# Reading a nanobody's interface with type II secretion system protein H

Our starting design is a 118-residue nanobody modelled against type II secretion system protein H from Shewanellaceae.

The nanobody: QVQLQESGGGLVQAGGSLRLSCAASGTTSRLDAMGWYRQAPGKERELVAGITDDGITDYADSVKSRFTISRDNAKNTVYLQMNSLKPEDTAVYYCAAALGRRSYADYWGQGTQVTVSS

The target, possibly one domain of the full protein: MVTISIAAILLTVGAPSLNSLYQNTRADSGIKQIHQALYFARSHAISLGQNITVCPKNGSQCNNGKNNWKNGMIVFIDSDRNDVPDTPQSILIHVSAFHDKDIVQFNRAISIKFQPDGTTFGAAGTLTYCPDEADNESSKAVIINFAGRIRYSQDAVITCSTN

Modelled complex:
């Protein structure tokens, strides 16, 4: 009796609930990877005393469009701040592309640079992960301020831009 | 060569207001970000407020709700409206700017003294 009742519940809500679970899992995982890469970059800018750049990638190079972050990221030493890894060995992290249906946006069309004091003057903004569509209720975001502090958004509604 | 000139500092009583201005010269390019740092005697320089060319703002927690940053992109000028000033706001205030689409401060002003008497 309990087994039949559990199966009936799963049949009535299973497919929509599983899709929402997958969306939430992707957004949680994706935004945590973004936060970890940014935190790593900031920490290493401070500890190494060097400029560290985080950017949406095309191979081993930056591709700084607002919506290009879905393709993954690189974190690299960028001594002259030109968005080009100084050498192949300057790349500290490769973050793999996210799910190809997902939207991953930074609200600025620039790289994110951490200075040796940990600040990211001028790159203040929001990185947003929206699974499948821009207004998905599972969307997550991180906020970067001018001081270089990286925090998860606590906003009740998180959306990506459709522009 | 970009040059930043601060103005509007001075002596004010606690609870008063000041408006700082910073004008950039020596460039025809729009500055991507402008902002204010301050340094009190014996303390590290700290970010007070910043603003991007598309209007994203950020404030230190200690000045949030009391200070307002704004900019005039046509004049390459940033303003800091400082209300409800406290003695602990006493510092030299430095204008900072980033040229182009940079995410770091390239240029600094000479600073302007703000003194808040109790």
């Amino acid at each position: 009796m309990v087994t039949i009742s559990i199966a009936a519940i799963l049949l009535t809500v299973g497919a929509p609930s599983l899709n929402s679970l997958y969306q939430n899992t992707r957004a949680d995982s994706g935004i945590k990877q973004i936060h970890q890469a940014l935190y790593f970059a900031r920490s290493h800018a401070i500890s190494l005393g060097q400029n560290i750049t985080v950017c949406p990638k095309n191979g081993s190079q930056c591709n700084n469009g607002k919506n290009n972050w879905k393709n993954g990221m690189i974190v690299f030493i960028d001594s002259d701040r030109n968005d080009v890894p100084d050498t192949p060995q300057s790349i500290l992290i490769h973050v793999s592309a996210f799910h190809d249906k997902d939207i991953v946006q930074f609200n600025r069309a620039i790289s994110i640079k951490f200075q040796p004091d940990g600040t990211t003057f001028g790159a203040a903004g929001t990185l947003t992960y929206c699974p499948d569509e821009a207004d998905n209720e599972s969307s997550k975001a991180v906020i970067i301020n001018f001081a270089g502090r990286i925090r998860y958004s606590q906003d009740a509604v998180i959306t990506c831009s459709t522009n | 060569q970009v040059q930043l000139q601060e103005s509007g500092g001075g002596l004010v009583q606690a609870g008063g207001s000041l408006r700082l201005s910073c004008a950039a010269s020596g460039t025809t390019s729009r500055l991507d970000a402008m902002g204010w740092y301050r340094q009190a005697p014996g303390k590290e320089r700290e970010l007070v407020a910043g603003i991007t060319d598309d209007g994203i703002t950020d404030y230190a927690d200690s000045v949030k709700s009391r200070f307002t940053i704004s900019r005039d992109n046509a004049k390459n000028t940033v303003y800091l409206q400082m209300n409800s000033l406290k003695p602990e706001d006493t510092a030299v205030y430095y204008c900072a700017a980033a040229l182009g689409r940079r995410s770091y401060a390239d240029y600094w002003g000479q600073g302007t003294q703000v003194t808040v008497s109790s």

Every structure and every change in binding here is a computed prediction, unconfirmed by measurement. Numbering is sequential along each chain and follows no antibody scheme.

The binder surrounds target F121 with A33, Y37, L47, A96, A98 and A105, and meets target F146 with A33, L47, T52 and D58. Its CDR3 loop also reaches target R81, I110, K113 and Q115. Binder D32 and D61 form salt bridges with target R108 and R149, respectively. All substitutions are made in the binder.

## Round 1: I56L+A98G+S103Y

In CDR2, I56 rests on target A124. In CDR3, A98 touches target F121, while S103 touches target A123 and hydrogen-bonds to the backbone of target K113. Is replacing all three enhancing, neutral or detrimental?

Strongly enhancing, the prediction says, and this becomes the current lead. L56 meets target F146, G98 only grazes target F121, and Y103 lies across target I110, G122 and A123. Binder D32 loses its salt bridge. The broad tyrosine ring plausibly covers more surface than serine, but we cannot credit any one substitution.

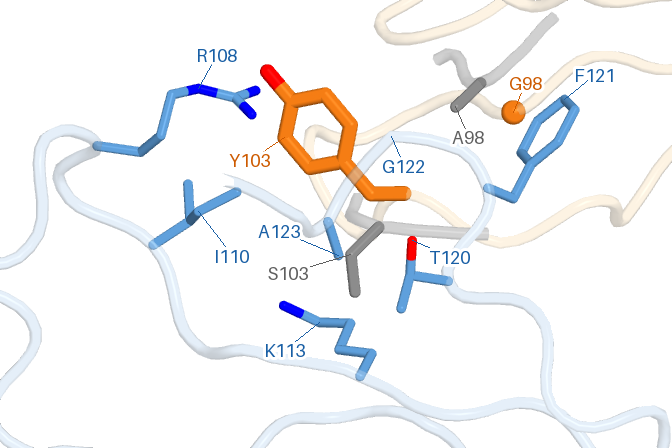
S103Y and A98G near target I110, F121 and A123, with old side chains gray, new ones orange and target residues blue. Dashes in these pictures mark polar contacts in a single prediction; the discussion ignores those that don't recur across predictions.

## Round 2: G35I

G35 in CDR1 scarcely reaches target F121. Does isoleucine make a tighter or a looser binder than the current lead?

Tighter, as modelled, and G35I is carried forward. I35 contacts both target F121 and F146, probably filling a hydrophobic space that glycine leaves empty. The gain comes although binder Y37 loses a hydrogen bond to target T119.

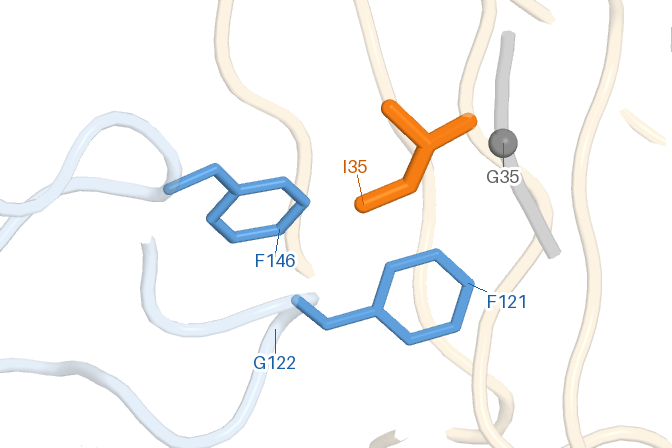
G35I beside target F121, G122 and F146.

## Round 3: R102K

R102 in CDR3 lies against target R81, placing positive charges close together. Is lysine likely to gain or lose affinity?

Likely neither: predicted affinity holds, and the current lead stays. K102 only brushes target R81 and K113, so perhaps reduced repulsion offsets reduced packing.

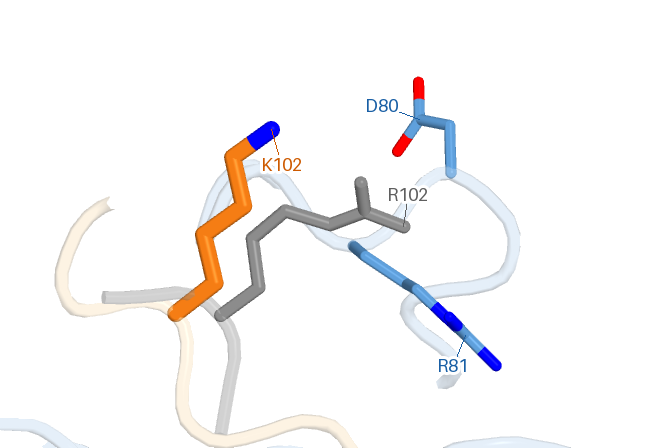
R102K near target D80 and R81.

## Round 4: R102E+Y103Q+Y104Q

In CDR3, R102 touches target R81, and Y104 touches target R81 and Q115. Y103 covers target I110, G122 and A123 and hydrogen-bonds to target R108. Say we replace all three: gain, loss or no real change?

A large predicted loss. E102 hardly reaches target R81, despite its opposite charge. Q103 hydrogen-bonds to the target backbone at S111 and K113, and Q104 to target R81. These polar contacts apparently cannot repay the lost aromatic packing.

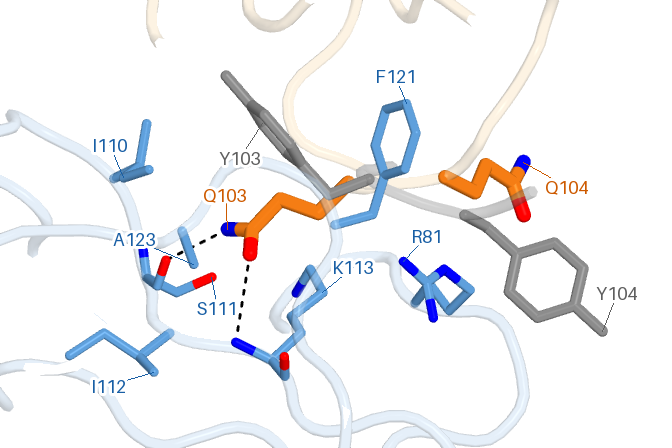
Y103Q and Y104Q near target R81, I110, S111 and K113.

## Round 5: I35T

Binder I35 spans target F121 and F146. Does threonine reduce affinity?

Yes, predicted affinity falls. T35 keeps target F121 but loses F146. Threonine branches as isoleucine does but is shorter and more polar, which probably suits this aromatic site less well.

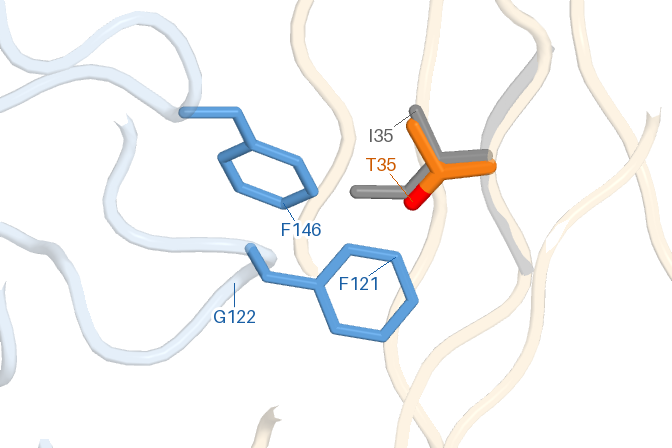
I35T beside target F121, G122 and F146.

## Round 6: R102Y+A105L

In CDR3, R102 leans on target R81 and A105 on target F121. How would you classify this pair: enhancing, neutral or detrimental?

Severely detrimental in the prediction, which yields no reliable pose. Leucine may be too bulky beside target F121, though the tyrosine could also be responsible.

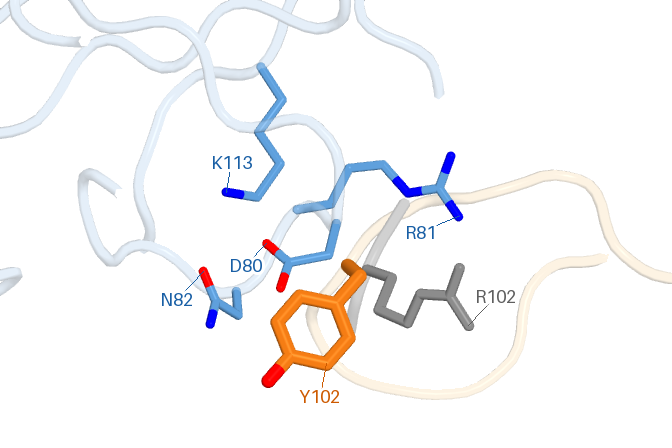
R102Y near target D80, R81, N82 and K113.

## Round 7: D54Q+R102Y+Y104Q

D54 in CDR2 forms a salt bridge with target R108. Binder R102 and Y104 both touch target R81, and Y104 also reaches target Q115. Is the variant tighter or looser?

Far looser, as computed, and its placement is uncertain. Removing both a charge partner and a packing ring could explain this, but their effects cannot be separated from that of R102Y.

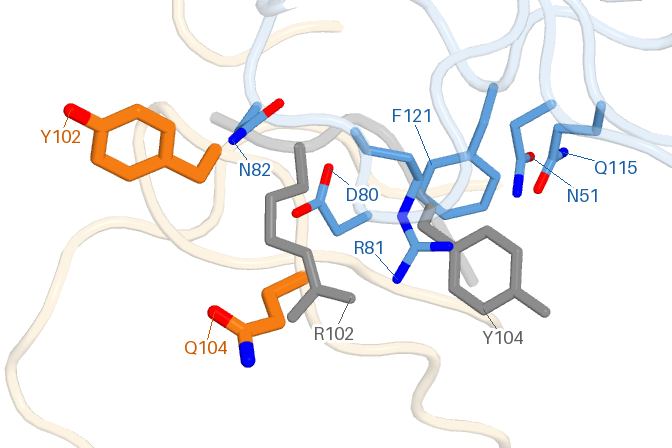
Y104Q and R102Y, overlaid on the earlier design's pose, near target N51, R81 and Q115.

## Round 8: I35L+D54E

Binder I35 contacts target F121 and F146, and binder D54 pairs with target R108. Are these conservative substitutions likely to gain or lose affinity?

They are predicted to lose a great deal. Yet L35 touches both rings, and E54 keeps the salt bridge. Elsewhere, binder L56 leaves target R108 and binder Y104 leaves target Q115. The contacts do not explain so large a drop, though side-chain shape and length may matter.

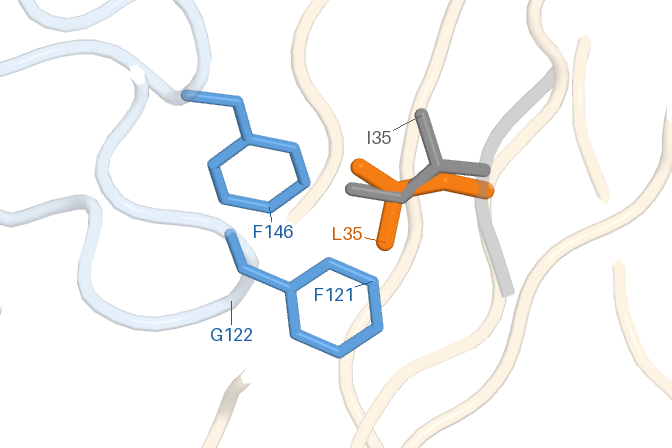
I35L beside target F121, G122 and F146.

## Round 9: A96V+Y104L

In CDR3, A96 sits against target F121, and Y104 against target R81 and Q115. Suppose we introduce valine and leucine: gain, loss or no real change?

A large computed loss, with no dependable pose to inspect. Valine may crowd target F121, or leucine may be a poor replacement for a flat ring against arginine.

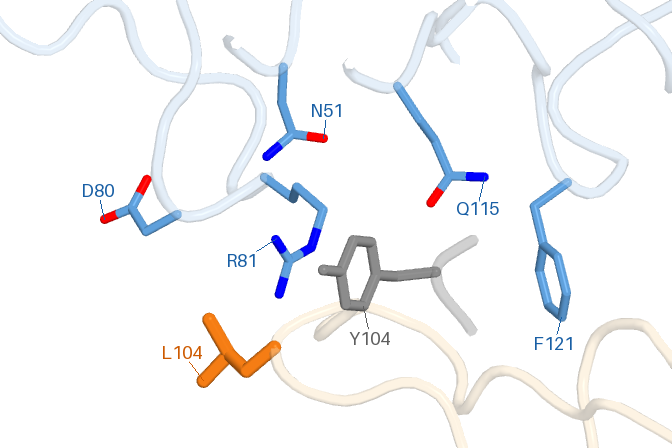
Y104L, overlaid on the earlier design's pose, near target R81, Q115 and F121.

## Round 10: I35Y+D58F+Y104I

D58 in CDR2 touches target F146 and hydrogen-bonds to its backbone. Binder I35 meets target F121 and F146, and binder Y104 meets target R81 and Q115. Does this combination reduce affinity?

Yes, sharply, by prediction, and the binder finds no convincing position. One possibility is that the new rings overfill the space around the target's own phenylalanines.

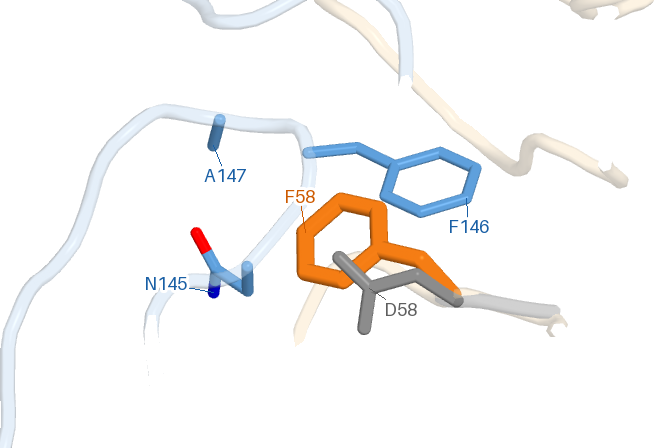
D58F, overlaid on the earlier design's pose, beside target N145, F146 and A147.

## Round 11: D58P

Now binder D58, with its packing and hydrogen bond to target F146, changes alone. Is proline enhancing, neutral or detrimental?

Highly detrimental, as modelled, leaving no trustworthy pose. Proline restricts the backbone and lacks an amide hydrogen, so it may distort the stretch of binder facing target F146.

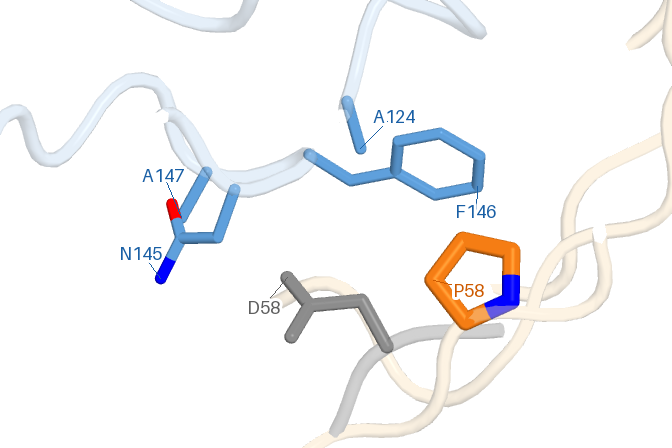
D58P near target A124, N145, F146 and A147.

## Round 12: G50P

G50 in CDR2 makes only glancing contact with target F146. Would proline here bind more tightly or more loosely?

Much more loosely, the prediction says, and the arrangement of the complex is unresolved. Glycine may supply room or a backbone shape that proline cannot, even with so little direct contact.

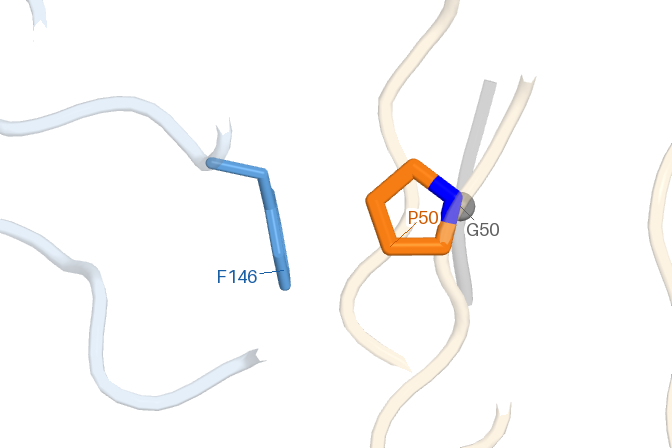
G50P beside target F146.

## Round 13: Y103T

Binder Y103 covers target I110, G122 and A123 and hydrogen-bonds to target R108. Should we expect threonine to gain or lose affinity?

We should expect a heavy loss. T103 makes no lasting target contact, the pose shifts, and binder D54 loses its salt bridge to target R108. This isolated change suggests that tyrosine's reach helps hold the whole binder in place.

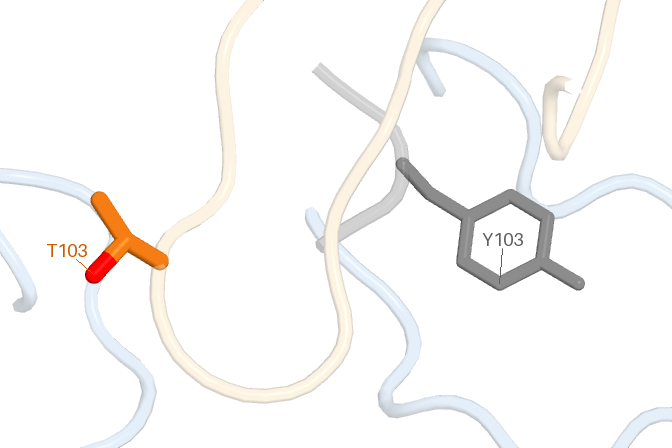
Y103T, with the old binder overlaid on the new pose and no target residue close enough to draw.

## Round 14: I35V+D58I+Y103F

Binder I35 touches target F121 and F146. Besides packing, binder D58 and Y103 hydrogen-bond to target F146 and R108, respectively. Say we make these substitutions: gain, loss or no real change?

A large predicted loss, without a settled pose. Valine shortens the side chain, phenylalanine drops a hydroxyl, and isoleucine puts a branched hydrocarbon where aspartate sits. Any of these might contribute.

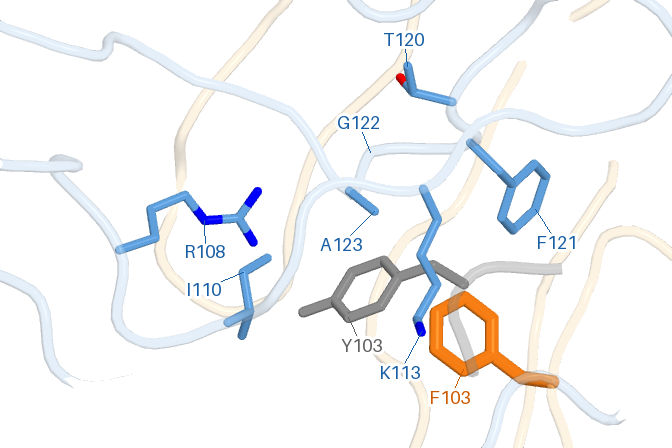
Y103F, overlaid on the earlier design's pose, near target R108, I110, G122 and A123.

## Round 15: T52E+D58N

T52 in CDR2 nestles against target R108, G122 and F146, and binder D58 also contacts target F146. Does this pair reduce affinity?

Yes, computed affinity drops steeply, and no credible pose emerges. Although target R108 offers an opposite charge, glutamate may be too long and polar for threonine's niche. D58N may share the blame.

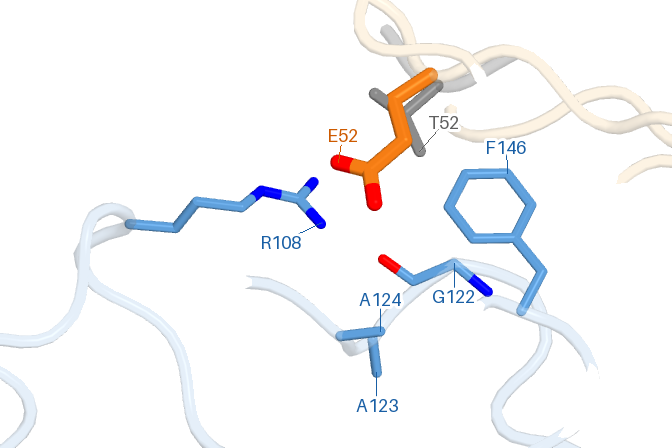
T52E, overlaid on the earlier design's pose, near target R108, G122 and F146.

## Round 16: I35S+T57S+A105L

Binder I35 and A105 both touch target F121. I35 also contacts target F146, which T57 in CDR2 only skims. Is this set enhancing, neutral or detrimental?

Very detrimental in the model, and the new contacts cannot be read reliably. Serine probably gives up hydrophobic packing, echoing I35T. A105L again accompanies a large predicted loss, but is not isolated.

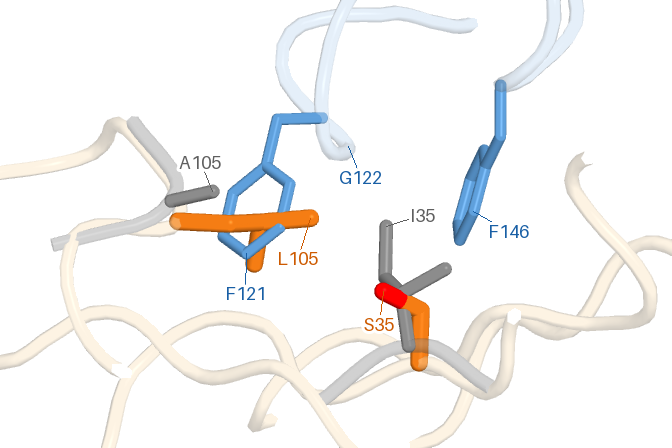
A105L and I35S, overlaid on the earlier design's pose, beside target F121, G122 and F146.

## Round 17: D58S

Binder D58 rests on target F146 and hydrogen-bonds to its backbone. Is the serine variant tighter or looser?

Neither: predicted affinity roughly matches the current lead, which keeps D58. S58 still touches target F146 but lacks the hydrogen bond. That bond therefore seems dispensable, and proline's effect more likely comes from backbone geometry.

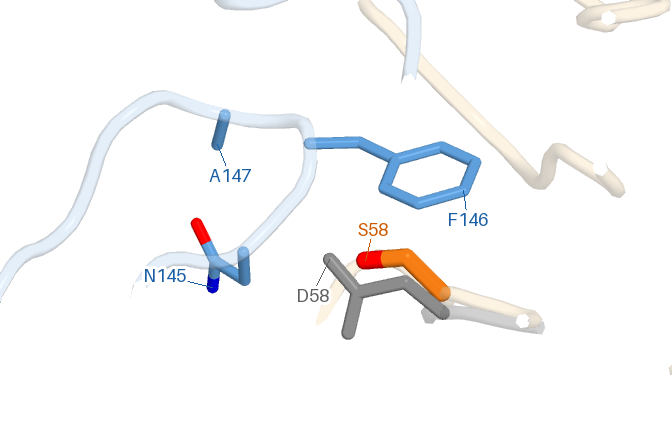
D58S beside target N145, F146 and A147.

## Round 18: L31F+T57K

L31 in CDR1 has no persistent target contact, and T57 in CDR2 only grazes target F146. Does this pair reduce affinity?

No, it raises predicted affinity and becomes the current lead. F31 still makes no sustained contact, K57 still only grazes target F146, and binder Y104 loses target Q115. The contacts do not explain the gain.

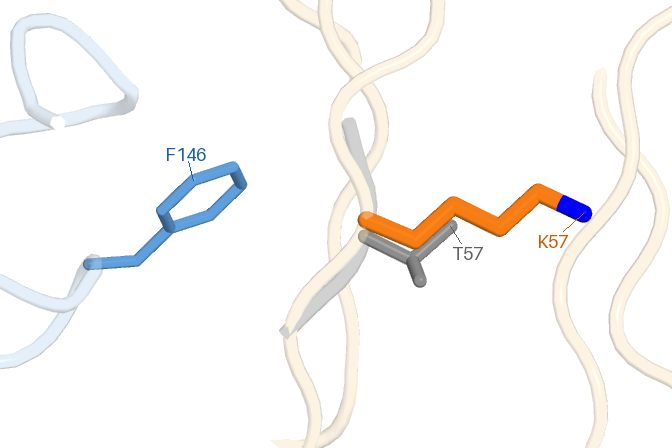
T57K near target F146.

## What this target wants

The best design overall carries L31F+G35I+I56L+T57K+A98G+S103Y. It is predicted to bind far better than the start, with a confidently modelled interface.

Its sequence: QVQLQESGGGLVQAGGSLRLSCAASGTTSRFDAMIWYRQAPGKERELVAGITDDGLKDYADSVKSRFTISRDNAKNTVYLQMNSLKPEDTAVYYCAAGLGRRYYADYWGQGTQVTVSS

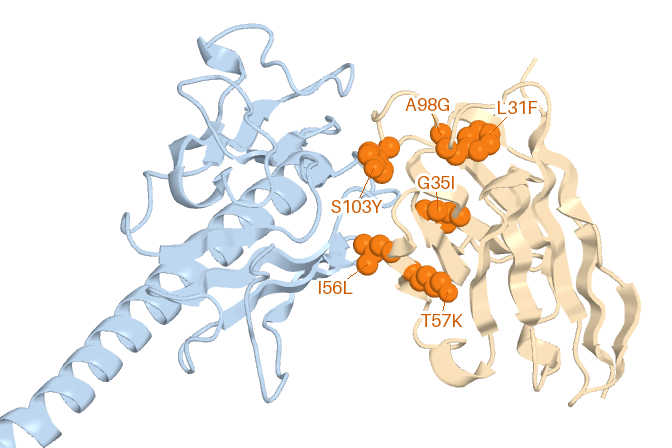
The final complex, with the target pale blue, the binder pale orange and side chains that differ from the start as orange spheres.

The predictions favor a closely fitted hydrophobic surface around target F121 and F146. Binder I35 spans both rings and outperforms glycine and threonine. The small binder residues A33, A96 and A105 line target F121, while L47, T52, L56 and D58 meet target F146.

They also favor tyrosine at binder position 103, covering target I110, G122 and A123 and hydrogen-bonding to target R108. The acidic binder residues D53 and D54 pair with that same arginine. Binder Y104 rests on target R81, and every variant replacing it fares much worse, though always alongside other substitutions. Binder position 102 tolerates lysine, position 58 tolerates serine, and F31 with K57 helps for reasons the contacts leave open.

The predictions argue against proline at binder positions 50 and 58 and threonine at 35 and 103. More tentatively, because the evidence comes from combinations, they discourage enlarging the alanines around target F121 or assuming that a chemically similar side chain will fit equally well.